Reshaping a minibinder for a HIT domain-containing protein

This site posed a problem of mixed chemistry. It combined a β-strand with backbone groups available for hydrogen bonding, helices bearing valines and leucines, and loops and helix faces carrying charges of both signs. A binder had to cover the greasy surface without stranding the polar groups around it.

The target was a HIT domain-containing protein from Phycisphaerae: MLNEHVVHMDDLAIARQERVFAEVARVARVVRAASLRHRWGNDIQAPRINYECLGNVVQHVHWHVVPRHANDPTPKATVWGWTPEQLQGDATPQQRAGIAAILREMLKAST

The starting design was a 63-residue minibinder: FKNLDDLFLYAIKKNAPHLPFDDDDDKLYIFIMVPYPNKKGPSYEPVLVVIDDDDDELYVYAV

Modelled complex:
Amino acid sequence: MLNEHVVHMDDLAIARQERVFAEVARVARVVRAASLRHRWGNDIQAPRINYECLGNVVQHVHWHVVPRHANDPTPKATVWGWTPEQLQGDATPQQRAGIAAILREMLKAST
Amino acid sequence: FKNLDDLFLYAIKKNAPHLPFDDDDDKLYIFIMVPYPNKKGPSYEPVLVVIDDDDDELYVYAV
Repeated sequence: MLNEHVVHMDDLAIARQERVFAEVARVARVVRAASLRHRWGNDIQAPRINYECLGNVVQHVHWHVVPRHANDPTPKATVWGWTPEQLQGDATPQQRAGIAAILREMLKAST
Repeated sequence: FKNLDDLFLYAIKKNAPHLPFDDDDDKLYIFIMVPYPNKKGPSYEPVLVVIDDDDDELYVYAV
């Protein structure tokens, strides 16, 4: 049952809205820096970020921070058009843990 | 998985079942799709970040 939860960004107190946007931007900044430093997208420049806060499927406020690279499938369209195969990762558990560790450390160091 | 929100729900159930999802506006949930180079070209790897406004705790999960 989805009672007593935040469905929309505008349900939040103004100060909380401001903190949420700042945190989302901070995460995006870290993702851009990490992607470039570690060549995750094989690009020579930091990726553009697509920010999404949709709620059509999961109706609790949450954000997607999606780095976009020139080598993406359909680089000019949103990732919502991707097939299940394109959404399926194939990294090993160690590789996935490594991505998370890099992001965790950089987020802790970010202001 | 059919879409990004399907992956997001899976990530929550798998990695943060002890963190209440409903009725708590002190937690910020951010889902990230990180491209990772592989032999066949990049694959996208989900990461879930949870930021707790109450105690400045940061949780980062590989999905």

All structures and effects described here were computed, and real binding may differ. The binder began with its first strand paired to target W63 and V65, its first helix against target V58 and W80, and its other strands along the target helix spanning R96 to K108. Each variant was built on, and compared with, the working design, meaning the best one up to that point.

1. With F31L in the binder, the complex was predicted to be more stable, and this became the working design. Like the phenylalanine, the leucine in the first strand made backbone hydrogen bonds to target W63 and V65 and lay against target H64. Binder Y44 gained a backbone bond to target G89, while binder D5 lost its bonds to target H62 and H64. Leucine may have fitted the space better, but its own contacts did not explain the gain.

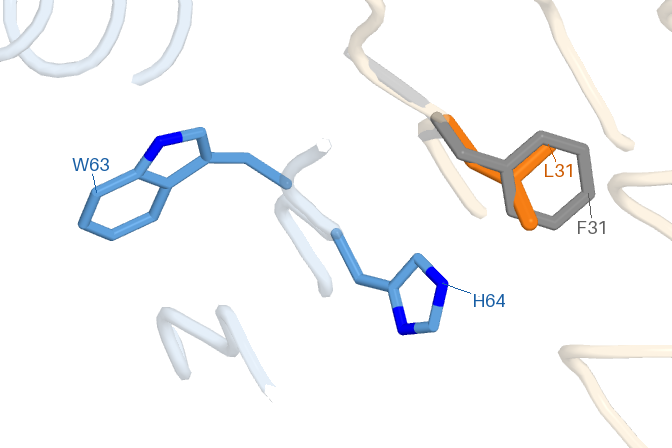
F31L beside target W63 and H64, with the old side chain gray, the new one orange and target residues blue. Here and below, any dashes link polar atoms that lie close in one sampled model; the text counts only contacts that most of the models share.

2. Checked in silico, E45T looked like a wash. In the binder's second strand, glutamate had formed a salt bridge with target R96 and hydrogen bonds to the backbone of target D90 and A91, but sat near D90's negative charge. Threonine simply touched target R96 and I99. Relief from repulsion may have offset the lost bonds.

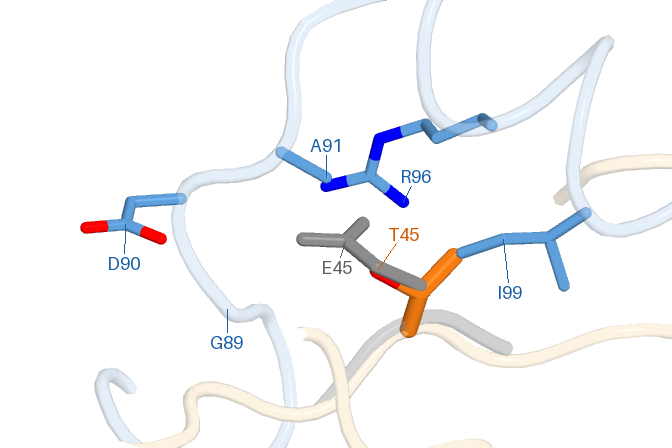
E45T with target G89, D90, A91, R96 and I99.

3. Y36R: no change in predicted binding. This binder loop position gave up tyrosine's contacts with target W40, Q95 and I99 for a salt bridge to target D90 and contact with A91. The charge pair apparently only repaid the loss of the ring.

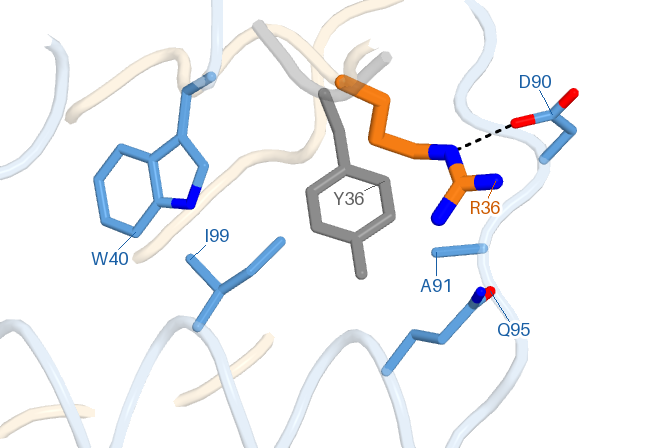
Y36R with target W40, D90, A91, Q95 and I99.

4. Once the binder acquired L4M+Y29L, the modelled complex was less stable. In the first helix, methionine kept leucine's contacts with target H64, V79 and W80 but missed L87. Binder position 29 retained its backbone pairing with target W63. A looser fit at position 4 was plausible, though neither swap was tested alone.

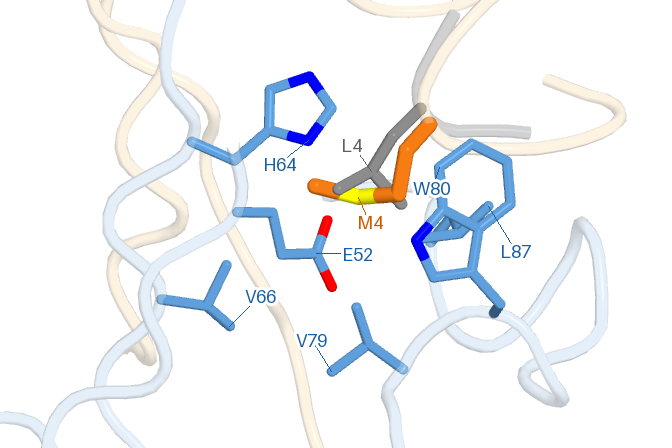
L4M with target H64, V79, W80, L87 and their neighbors.

5. In simulation, K2Y appeared to make little difference. Near the binder's N-terminus, lysine had only grazed target P84 and L87, whereas tyrosine rested on P84. This peripheral contact seemed to count for little.

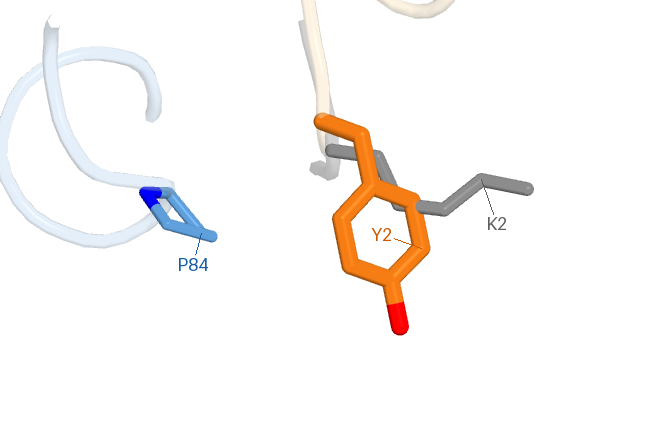
K2Y beside target P84.

6. N3Y+I30S: a worse binder, by prediction. Binder position 3 touched target W80 with either side chain. In the first strand, isoleucine had nestled among target V24, V27, W63 and V65, while serine scarcely reached the last two. Emptying that nonpolar pocket was the likelier cause, although the swaps were not separated.

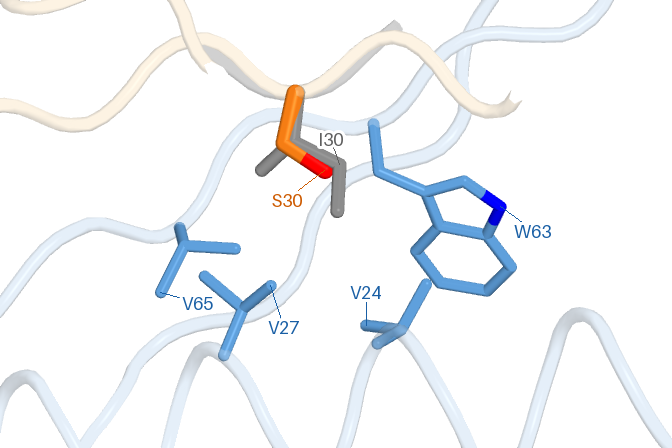
I30S with target V24, V27, W63 and V65.

7. With L28H, the complex was expected to be less stable. Leucine in the binder's first strand had spanned V20, E23 and V24 on a target helix, but histidine met only V20. Binder D26 and D53 also each lost a contact with target R16. A flat, polar ring probably suited this valine-rich surface poorly.

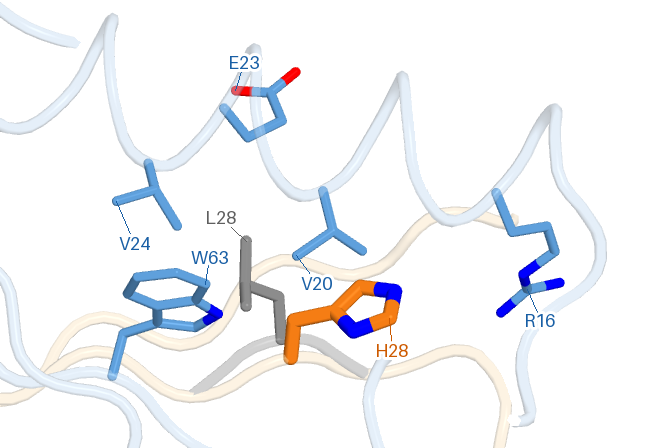
L28H with target R16, V20, E23, V24 and W63.

8. Computationally, P37L came out even. The binder's loop proline had leaned on target W40, whereas leucine touched target N42 and formed a backbone hydrogen bond with W40. Replacing proline frees a backbone NH but also loosens the chain, and those effects may have cancelled.

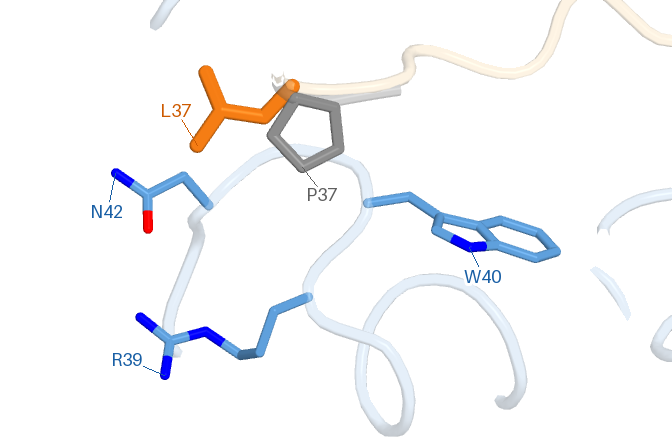
P37L with target R39, W40 and N42.

9. N38Y: predicted binding was unchanged. In the same binder loop, asparagine had hydrogen-bonded to target D90. Tyrosine lay against D90 and bonded to target Q95 instead, while binder S43 lost its own bond to D90. Rearranging these polar partners brought no evident benefit.

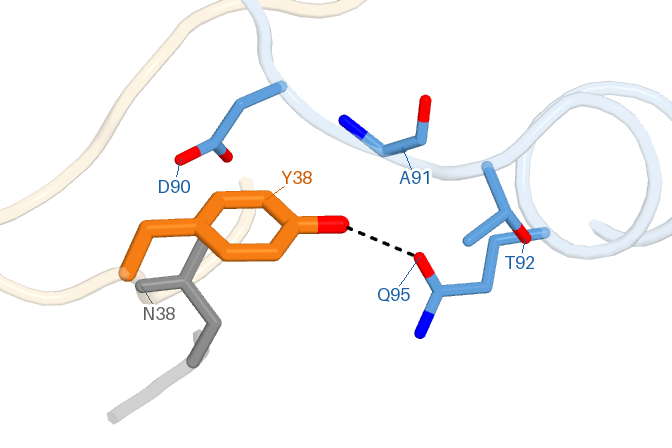
N38Y with target D90, A91, T92 and Q95.

10. When the binder took on P35R, the complex was predicted to be more stable, and the swap joined F31L in the working design. At the end of the first strand, proline had touched target W40, G41 and H69. Arginine kept the last two, added a backbone hydrogen bond to G41 and formed a salt bridge with target D72, which lost its bond to binder Y44. Binder P42, S43 and Y44 also found new contacts. The gain plausibly came from reaching an acid without abandoning most of the old surface.

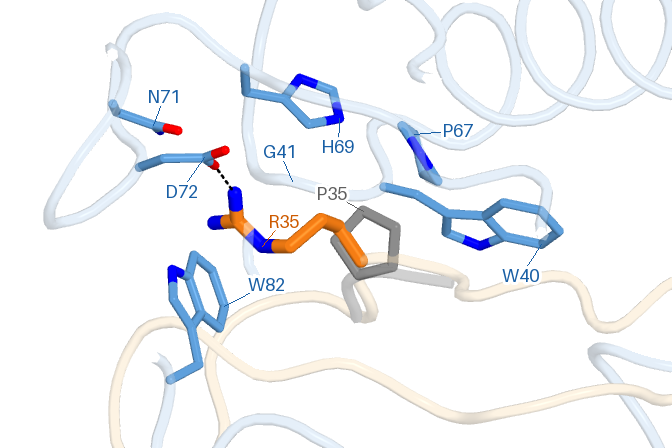
P35R with target W40, G41, H69, D72 and their neighbors.

11. On modelling, K27E looked neutral. Both side chains, at the start of the binder's first strand, only brushed target R16. The reversed charge suited arginine in principle, but no salt bridge formed.

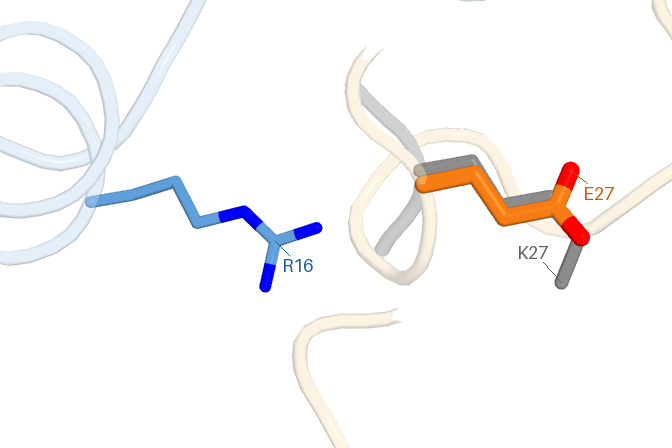
K27E near target R16.

12. F21L: about the same computed binding. Phenylalanine in this binder loop had touched target H5 and H60. Leucine lost H5 but stayed against H60 and hydrogen-bonded to it through the backbone, suggesting that the ring was dispensable.

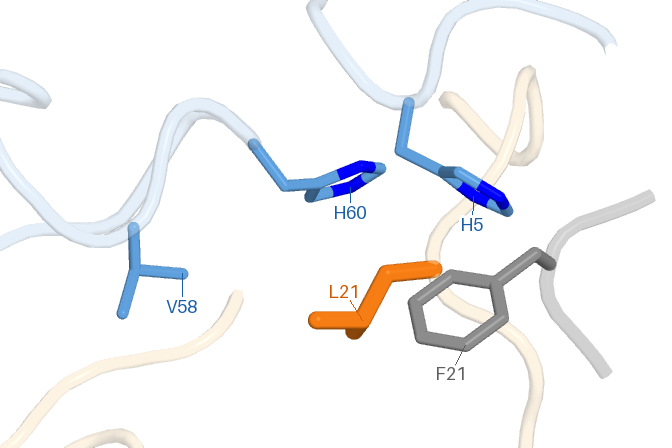
F21L with target H5, V58 and H60.

13. With L31G, the predicted complex became less stable. Glycine preserved the backbone pairing with target W63 and V65 but had no side chain to meet target H64, and binder L4 and F8 lost contact with target L87 and V58, respectively. Glycine also tends to destabilize strands. Since leucine outdid both phenylalanine and glycine, this position seemed to prefer a medium-sized nonpolar group.

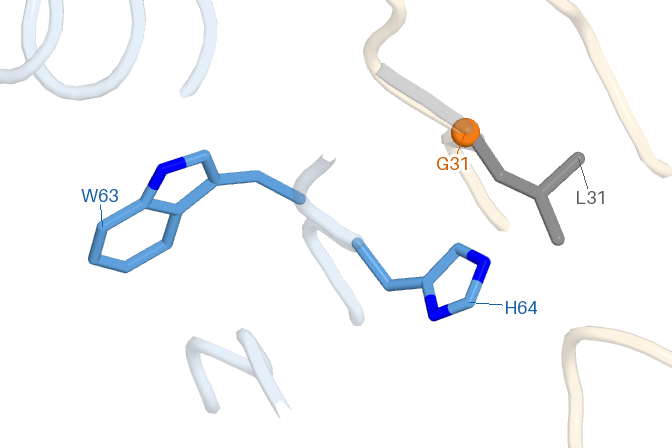
L31G beside target W63 and H64.

14. Tested computationally, E45M looked like a draw. Methionine lay along target A91, R96 and I99 without glutamate's salt bridge, hydrogen bonds or repulsion from target D90. Binder Y36 picked up bonds to D90 and A91. As with threonine, the result suggested that glutamate's attractions and repulsion roughly balanced.

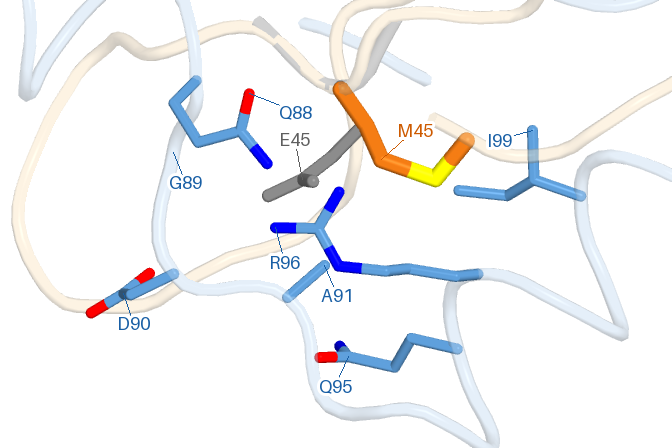
E45M with target D90, A91, R96, I99 and their neighbors.

15. D25L+I32E: a far worse binder in the prediction. The loop leucine kept the backbone bond to target R16 and added contact with target V6. In the first strand, isoleucine had fitted against target V27, V31 and L103, whereas glutamate touched only V31, and binder M33, R35 and S43 each lost an interaction. Pushing a carboxylate into nonpolar surroundings costs it its water and probably explained the drop, though the two swaps were only tried together.

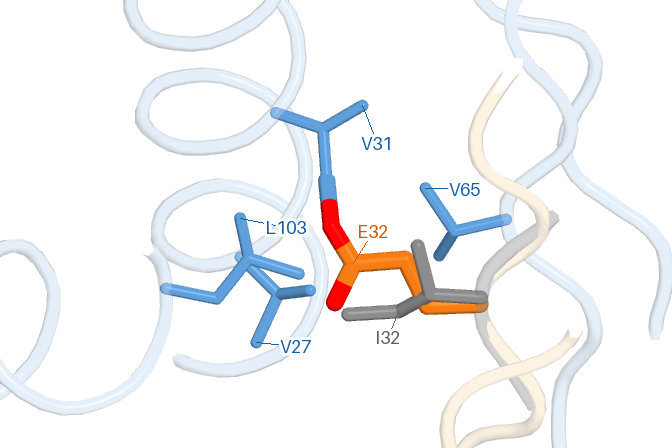
I32E with target V27, V31, V65 and L103.

16. With D53L+A62P, the complex was computed to be more stable, and both swaps entered the working design. At binder loop position 53, leucine gave up salt bridges to target R16 and R19 but still lay against both and made a backbone bond to R19. Binder D54 and D56 took over the respective salt bridges. In the third strand, proline extended alanine's contact with target R96 to A97 and A100. Either swap, or both, could have helped by adding nonpolar contact while the arginines stayed paired.

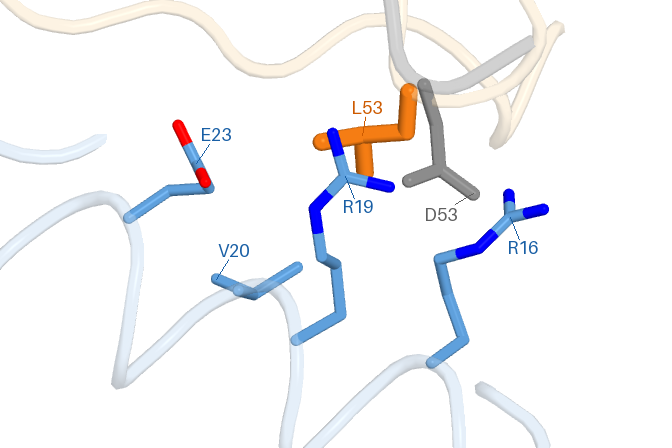
D53L with target R16, R19, V20 and E23.

17. In silico, D5E seemed to change little. Aspartate in the binder's first helix had touched target V57 and W80. The longer glutamate also hydrogen-bonded to target H62, H64 and the backbone of V58. Similar bonds had come and gone in earlier variants without tracking the outcome, so they probably mattered little.

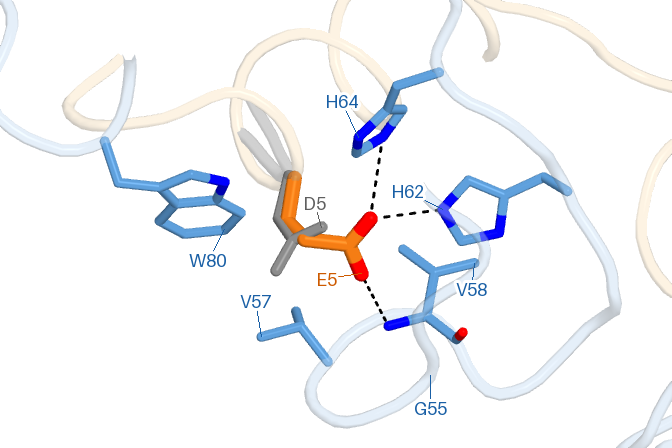
D5E with target V57, V58, H62, H64, W80 and nearby G55.

18. D56S: no shift in expected binding. In the binder's third strand, a salt bridge to target R19 became a hydrogen bond to the same residue. A neutral partner apparently served this arginine equally well.

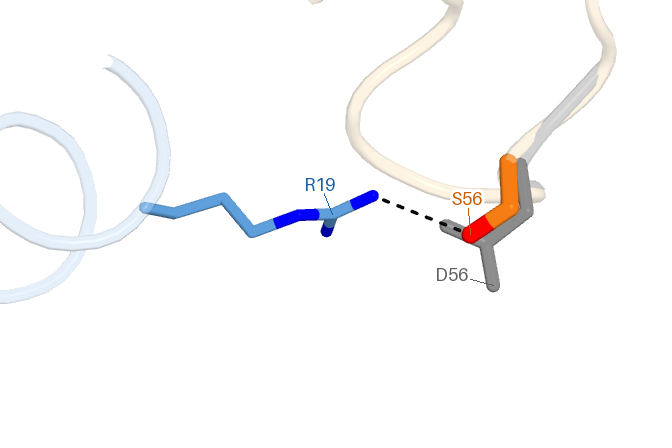
D56S beside target R19.

The best design overall came from variant 16 and carried F31L+P35R+D53L+A62P. It was predicted to bind far better than the start, with a confidently modelled interface: FKNLDDLFLYAIKKNAPHLPFDDDDDKLYILIMVRYPNKKGPSYEPVLVVIDLDDDELYVYPV

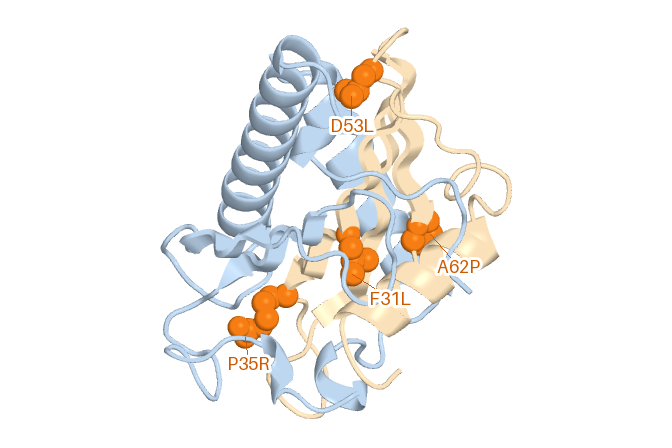
The whole final complex, with the target pale blue, the binder pale orange and side chains that differ from the start as orange spheres.

Against this target, the predictions favor a binder strand paired with target W63 and V65 and lined with aliphatic side chains. Binder L28 covered target V20 and V24, and leucine was the best residue tried at binder position 31, beside target H64. Binder I30 and I32 filled the surface around target V24, V27, V31 and V65, while binder L4 met target V79, W80 and L87, although the evidence for these three came from paired swaps.

Around that core, the predictions favor arginine at binder position 35, within reach of target D72. They also favor leucine at 53 together with proline at 62, with nearby binder acids left to pair with target R16 and R19. Binder positions 2, 5, 21, 27, 36 to 38, 45 and 56 tolerated the swaps tried, and an added hydrogen bond or salt bridge was no guarantee of improvement. The changes to avoid are glycine at binder position 31 and polar or charged side chains where positions 28, 30 and 32 meet the target's valines.